# A nanobody against a cation diffusion facilitator, one substitution after another

The target was a cation diffusion facilitator family transporter from Rhodospirillales, and the sequence used may represent a single domain of it. The site lay across two helices and the loop that follows the first.

Target sequence: MRSLGVLMDRELPDSERKRVREVVLSHPEARGLHDLRTRSTGTGEHIEFHLELDPDLTLARAHDITDDIEQHLRAAFPTAEFTIHQEPAGLEDERLDHRLRR

Starting nanobody: QVQLVESGGGLVQAGDSLRLSCAASGRTSSNPRTGWFRQALGKEREFVAVILRFDDITYYTDSVKGRFTISRDNAKNTVYLQMNSLKPEDTAVYYCARADNDEPYRPARQEYYDYWGQGTQVTVSS

Computed backbone of the complex, before any changes:
Amino acid sequence: MRSLGVLMDRELPDSERKRVREVVLSHPEARGLHDLRTRSTGTGEHIEFHLELDPDLTLARAHDITDDIEQHLRAAFPTAEFTIHQEPAGLEDERLDHRLRR
Amino acid sequence: QVQLVESGGGLVQAGDSLRLSCAASGRTSSNPRTGWFRQALGKEREFVAVILRFDDITYYTDSVKGRFTISRDNAKNTVYLQMNSLKPEDTAVYYCARADNDEPYRPARQEYYDYWGQGTQVTVSS
Repeated sequence: MRSLGVLMDRELPDSERKRVREVVLSHPEARGLHDLRTRSTGTGEHIEFHLELDPDLTLARAHDITDDIEQHLRAAFPTAEFTIHQEPAGLEDERLDHRLRR
Repeated sequence: QVQLVESGGGLVQAGDSLRLSCAASGRTSSNPRTGWFRQALGKEREFVAVILRFDDITYYTDSVKGRFTISRDNAKNTVYLQMNSLKPEDTAVYYCARADNDEPYRPARQEYYDYWGQGTQVTVSS
């Protein structure tokens, strides 16, 4: 029996989840990240999260920011697949981000 | 404790290049997250660039993308900011900042940094 062939669909270690958060939240336009879900398969990773962005961005700008973040994530996790859900940032985050952007 | 010293600032003309250095001294155990910020007269301090502790991933504010490059020399415990095609609007005091923790921060935000240099003036004349 090849018990080593059992797929283990687990969350990545805390250190790897922190690495994901660092890469994402270090983008100057990223306002937040939530619902981070990670799965390790035998050959790679699946990484899914909600990316909070300034609600006043154009669709084109939001797309560019997300692509930039995904490109950096692919450099950090070259075998991973990503699902990124764009969302408008909350009110408290908006007030803080508004002061810092000015 | 860590001390940061910026160097390489000066007076240059538009289109020139400068390289800023941020040398760290004191006790350190890891390859830290290092950022550059700048403050023009009468303005708030703003993010310029960051280099992350993992994989040397870099981010830049939009106004410097393609012109500025942040890099690290771990042997010298020094981070650099190569500034090409300088413009008068780049005139500012440039500060380096360092964060040594593992928490998922927003390094584009100055409140996440534990240590700051005293700054180096960059003046770009037209």

Residues are numbered sequentially along each chain, not by an antibody scheme. All structures and binding outcomes described here were predicted by computation, and none was measured.

The target's first helix offered charged K18, R19, R21 and E22, followed by V23, L25 and S26. A loop from H27 to A30 led to R31, while the other helix supplied D68, H72, A75 and A76. Each design was built from the best one so far, called the template, and compared with it.

## CDR2 and the two helices

The first design was I57->T + P104->D. Binder I57, in CDR2, had rested against target V23 and H72, and P104, in CDR3, against target R21. Predicted affinity was essentially unchanged, and the template stayed. T57 kept H72 but lost V23, while D104 formed a salt bridge with R21 and touched target L25. Binder R53 also paired with target E22, and binder L52 lost V23. The new charge pairs may have offset the lost nonpolar contact.

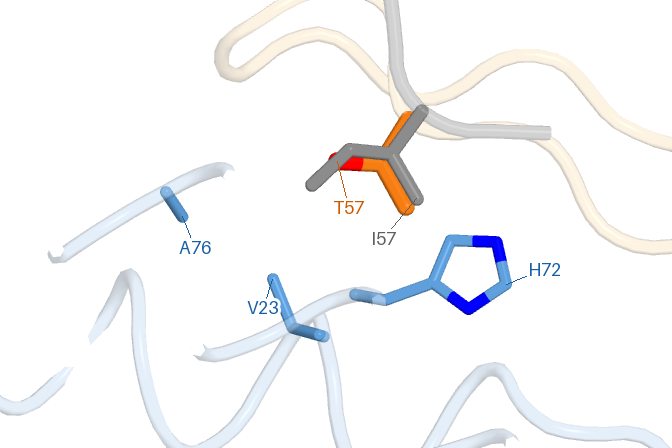
I57->T is shown with target V23, H72 and A76, the old side chain in gray, the new one in orange and target residues in blue. In every panel, a dashed line is a polar contact in that particular model; the text counts only contacts that most of the models share.

V50->I + D55->L altered two CDR2 residues: V50 had grazed target S26, and D55 had formed a salt bridge with target R19. Predicted affinity rose, and this design became the template. I50 still only grazed S26, whereas L55 gave up the salt bridge to lie against target A76. An exposed charge pair often yields little because water competes for both partners, so covering a nonpolar patch may have been worth more. This design alone could not divide the credit between the substitutions.

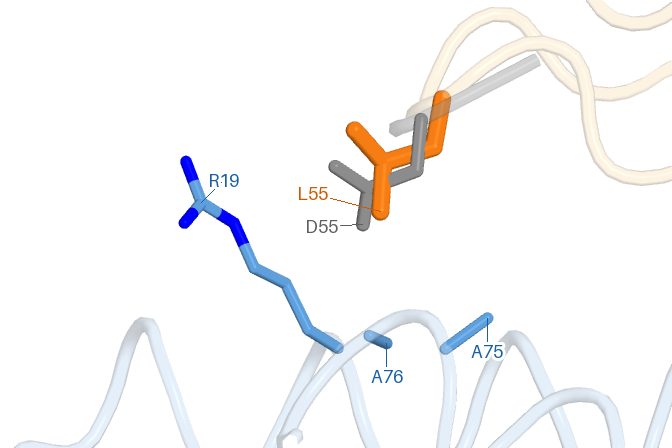
D55->L is shown with target R19, A75 and A76.

Next came Y59->H + P104->I. Binder Y59 had hydrogen-bonded to the backbone of target V23 and lain against S26, H27, P28 and H72, while binder P104 had only brushed target R21 and L25. The predicted effect was strongly negative. H59 kept those packing partners but hydrogen-bonded to S26 instead, I104 found no lasting contact, and binder T58 lost its backbone hydrogen bond to H72. Histidine was probably too short to reach the V23 backbone, although losing the stiffness of P104 may also have hurt.

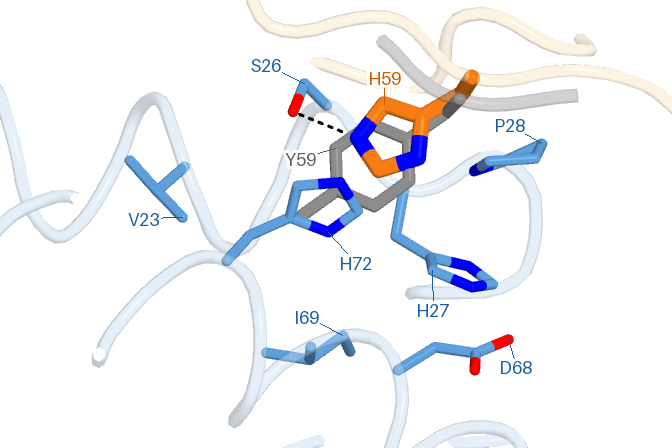
Y59->H is shown among target V23, S26, H27, P28 and H72.

L52->Y + P104->Y introduced two tyrosines. Binder L52 had sat against target E22 and S26, with P104 still at the fringe of target R21 and L25. Predicted affinity fell sharply. The nanobody could not be placed reliably, so there were no new contacts to interpret. A ring at position 52 may have been too bulky, but either substitution could have been responsible.

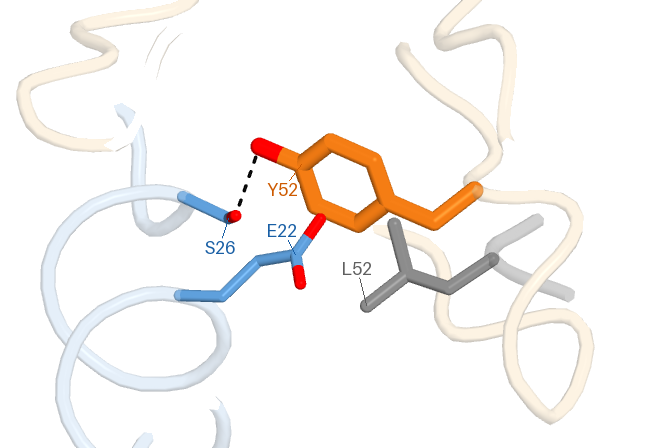
L52->Y is shown with target E22 and S26.

## CDR3 and the end of the first helix

Y105->K replaced a binder tyrosine that had made only glancing contact with target L25. The predicted effect was neutral, and the template was kept. K105 had no persistent target partner, suggesting that the ring had contributed little in this template.

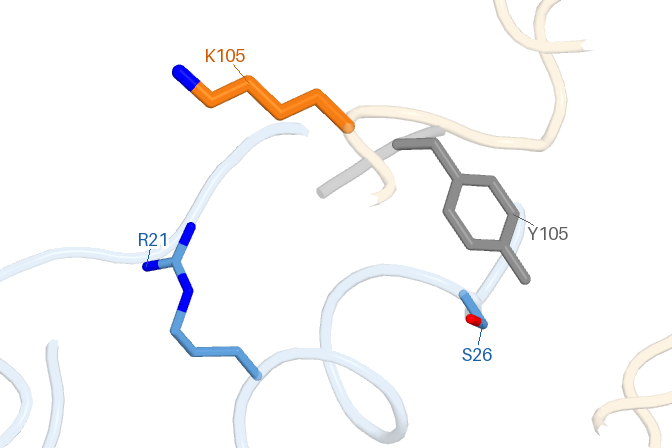
Y105->K is shown with target R21 and S26.

In R106->M + P107->R, binder R106 had lain against target R31 despite their shared positive charge, and binder P107 against target S26. Predicted affinity fell. M106 touched target A30 and R31, while R107 kept S26 and formed a backbone-to-backbone hydrogen bond with target L25. These contacts looked favorable and did not explain the loss.

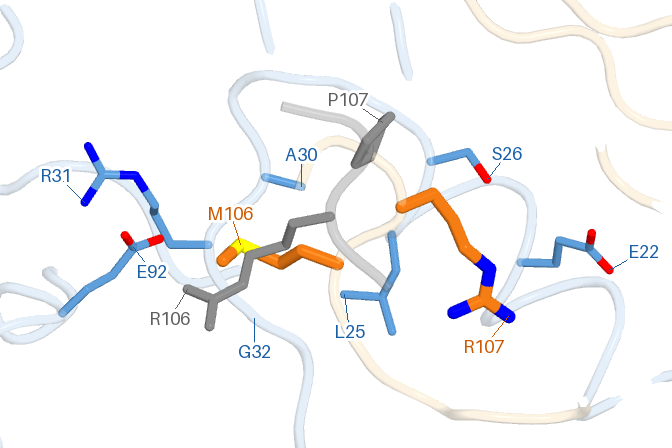
R106->M + P107->R is shown with target residues including L25, S26, A30 and R31.

## Along CDR2

T58->Y changed a binder residue that had hydrogen-bonded to target H72 through its backbone. The result was a large fall in predicted affinity. Y58 kept that bond, but binder L55 lost contact with target A76. The larger side chain may have displaced the CDR2 loop, illustrating how a residue that meets the target through its backbone can still be sensitive to substitution.

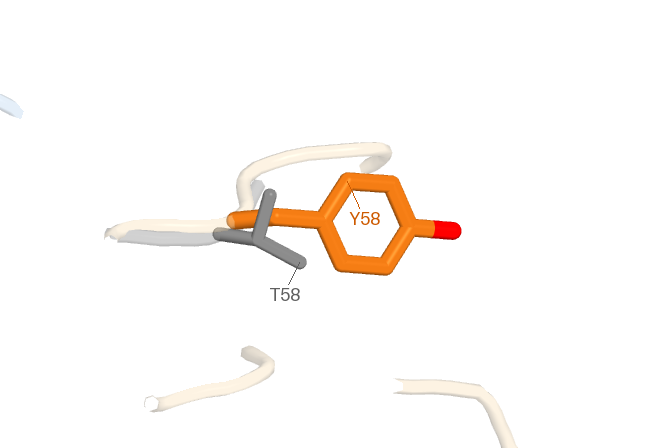
T58->Y is shown, with no target residue near enough to be drawn.

L52->H + L55->Q put polar side chains in place of binder L52, which had touched target E22 and S26, and L55, which had covered target A76. The predicted effect was strongly negative, and no dependable binding arrangement emerged. Loss of nonpolar surface was a plausible cause. Both designs that put a ring at position 52 ended this way, though neither changed that position alone.

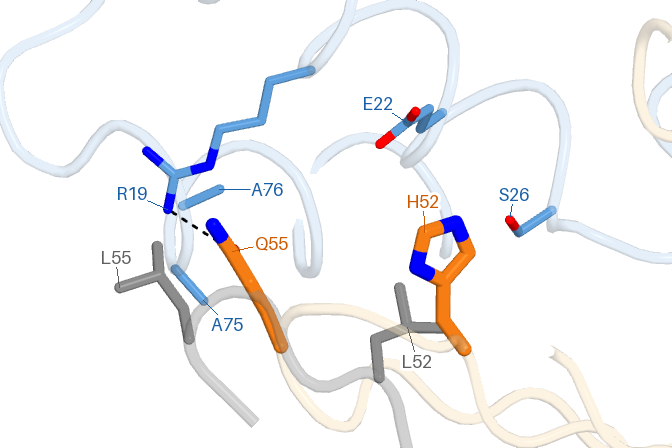
L52->H + L55->Q is shown with target R19, E22, S26, A75 and A76.

## The margins of the contact surface

R109->E reversed the charge of a CDR3 residue that had no stable target contact in the template. The predicted effect was positive, and the substitution was carried forward. E109 had no stable partner either. Elsewhere, binder N31 gained a hydrogen bond to target E22, binder Y59 reached target D68, and the positive charges of binder R106 and target R31 were no longer close. The benefit was presumably indirect, through the shape of CDR3 or its reduced positive charge.

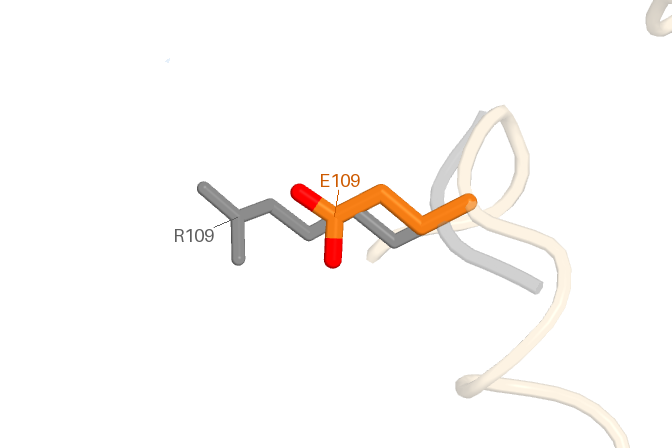
R109->E is shown, with no target residue within drawing distance.

I50->V restored the starting residue at a binder position where isoleucine had only skimmed target S26. Predicted affinity fell steeply. V50 skimmed S26 too, but the recently gained contacts of binder N31 and Y59 disappeared, and binder R106 settled against target R31. This single substitution showed that isoleucine mattered in this template. Its extra carbon probably supported neighboring binder residues, since its direct contact hardly differed from that of valine.

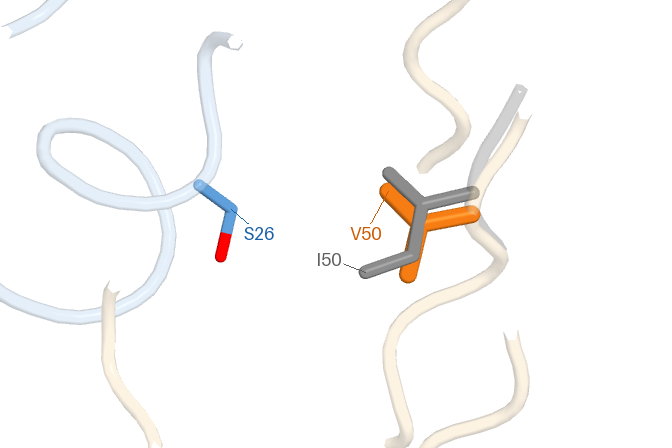
I50->V is shown with target S26.

## Around target K18 and E22

R33->D + Y59->P involved both CDR1 and CDR2. Binder R33 had formed a salt bridge with target E22, and binder Y59 had bonded to the target V23 backbone while touching S26, H27, P28, D68 and H72. The predicted effect was strongly negative. The nanobody adopted a different orientation, with D33 paired to target K18 and P59 against target L25. An acid facing E22 and the loss of the tyrosine could each have undermined the original arrangement.

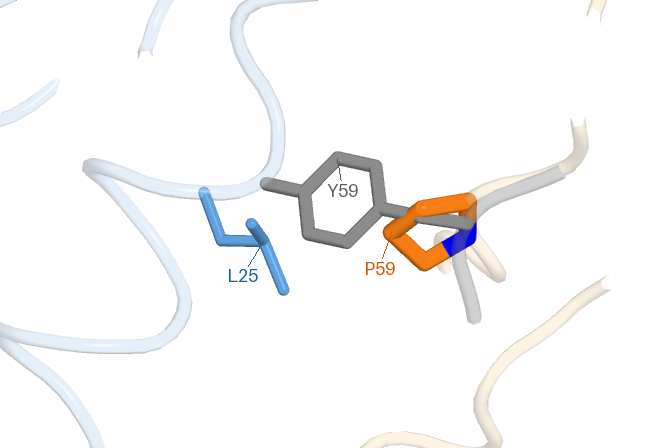
Y59->P is shown with target L25, with the old binder superimposed on the new pose.

I50->T + D102->Y replaced binder I50, in light contact with target S26, and binder D102, which had lain against target K18 in a salt bridge. Predicted affinity fell a long way. T50 still brushed S26, and Y102 touched K18 without a charge pair. Binder Y59 lost target D68, although binder R106 gained a hydrogen bond to the target R31 backbone and binder K65 was no longer near the like charge of target R61. Threonine, like valine, may have been too small at position 50, with the lost salt bridge a possible further cost.

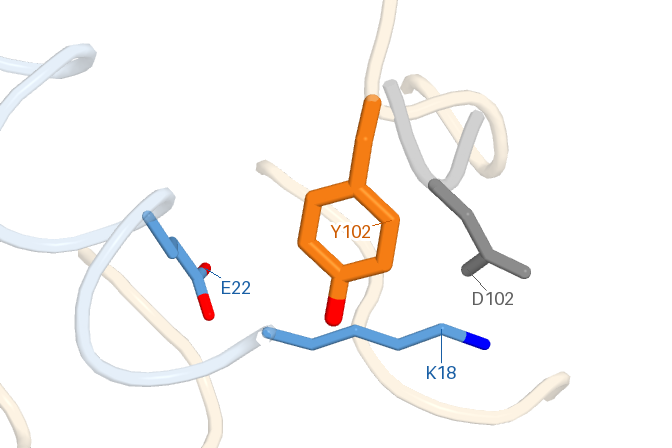
D102->Y is shown with target K18 and E22.

## CDR3 and CDR1, from the first helix into the loop

In Y105->K + P107->A, binder Y105 had by now been resting on target R21, E22 and L25, and binder P107 on target S26. Predicted affinity rose, and both substitutions entered the template. K105 only grazed L25, while A107 kept S26 and made a backbone-to-backbone hydrogen bond with L25. Binder R33 and I50 drew against target E22 and S26 respectively, and binder R106 bonded to the target A30 backbone. Meanwhile, binder L52 lost target E22 and binder Y59 lost target D68.

Proline has no backbone NH, so replacing it supplies a hydrogen-bond donor. That made A107 the likelier contributor, although Y105->K had been neutral only on an earlier template. R107 had also bonded to L25 in a design that lost ground, so the bond seemed to pay only with a small side chain, with R106 retained, or in this later background.

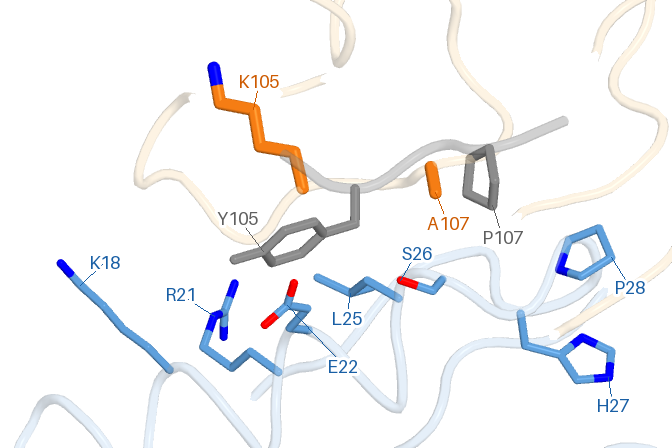
Y105->K + P107->A is shown with target residues including R21, E22, L25 and S26.

N31->Y + R106->D followed. Binder N31 had hydrogen-bonded to target E22, and binder R106 had bonded to the target A30 backbone while lying against target R31. The predicted effect was negative. Y31 merely brushed target R19, and D106 made only faint contact with target L25, P28, A30 and R31. Binder L52 and Y59 regained target E22 and D68, but binder A107 lost its bond to L25 and I50 eased away from target S26. The lost hydrogen bonds probably outweighed any relief of charge repulsion.

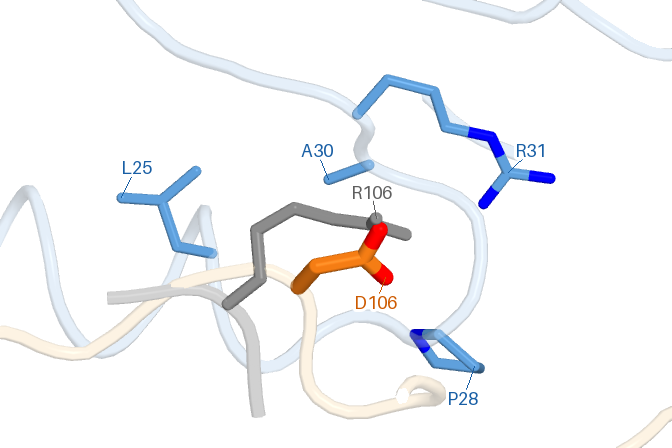
R106->D is shown with target L25, P28, A30 and R31.

Y112->F removed the hydroxyl from a binder residue in marginal contact with target E22 and S26. Predicted affinity held about level, so the template stayed. F112 made no consistent target contact, and binder L52 regained E22. The hydroxyl apparently contributed little.

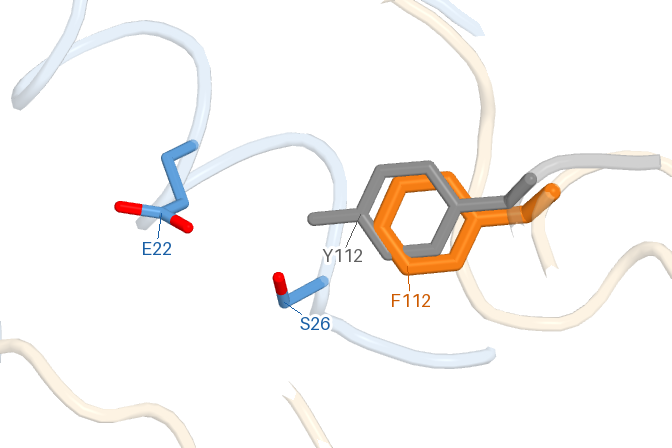
Y112->F is shown with target E22 and S26.

R33->H + R106->D replaced two binder arginines: R33 had lain against target E22 in a salt bridge, and R106 had engaged target A30 and R31. Predicted affinity fell sharply. The nanobody shifted, H33 scarcely reached E22, binder I57 lost target V23, and binder D102 lost its salt bridge with target K18. D106 did pair with target R31, but that evidently did not compensate. Both designs lacking R33 moved on the target, suggesting an anchoring role, though each carried a second substitution.

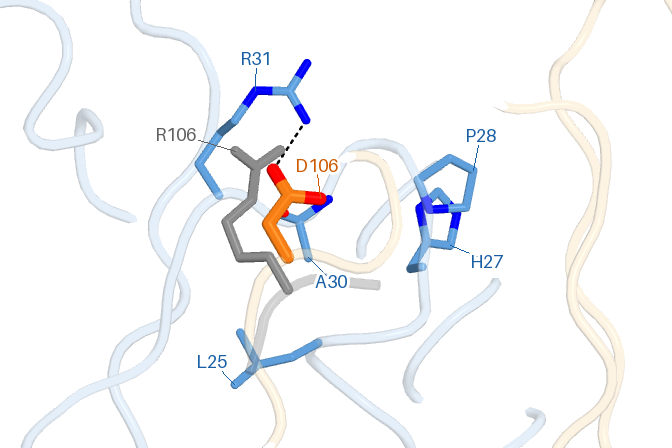
R106->D is shown with target L25, H27, P28, A30 and R31.

## The CDR2 tip and the alanine patch

L55->F enlarged the binder side chain that had covered target A76. The predicted effect was neutral, and leucine was retained. F55 touched both A75 and A76 of the target, and binder F54 gained contact with target F77. Leucine may already have captured most of what this patch offered.

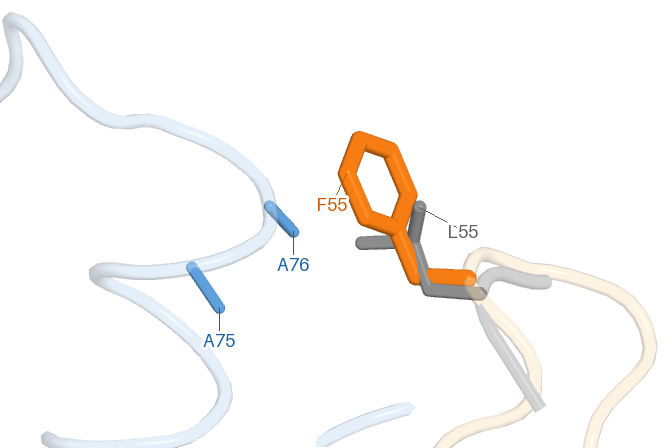
L55->F is shown with target A75 and A76.

## The whole interface

The best design was the template produced by Y105->K + P107->A. Relative to the start it carried V50->I + D55->L + Y105->K + P107->A + R109->E. Its predicted affinity was far higher, and its interface was modelled with confidence.

Final nanobody: QVQLVESGGGLVQAGDSLRLSCAASGRTSSNPRTGWFRQALGKEREFVAIILRFLDITYYTDSVKGRFTISRDNAKNTVYLQMNSLKPEDTAVYYCARADNDEPKRAAEQEYYDYWGQGTQVTVSS

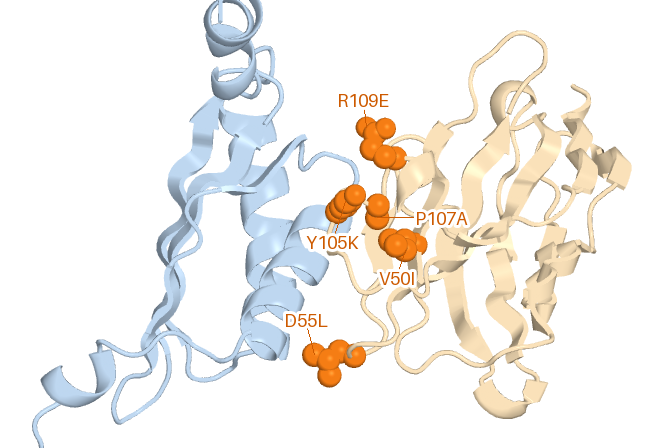
The final complex is shown with the target in pale blue, the binder in pale orange and the side chains that differ from the start as orange spheres.

The predictions favored a largely nonpolar CDR2 across the two helices. Binder Y59 sat at its center, with a ring for packing against target S26, H27, P28 and H72 and the reach to bond with the V23 backbone. Around it lay binder I50 and L52 at target S26, I57 at target V23 and H72, and F54 with leucine or phenylalanine at position 55 over target A76.

At the edges, the favored designs kept polar partners: binder R33 and N31 for target E22, binder D102 for target K18, and binder R106 for the target A30 backbone. They also favored alanine at binder position 107, with its backbone free to bond to target L25, and glutamate over arginine at 109. Binder positions 105 and 112 tolerated the substitutions tried.

The clearest things to avoid, according to the predictions, were a smaller side chain at binder position 50 and tyrosine at 58. Paired substitutions also argued against rings at 52 and against replacing binder R33, Y59 or R106. An added salt bridge or a broader contact did not by itself guarantee higher predicted affinity.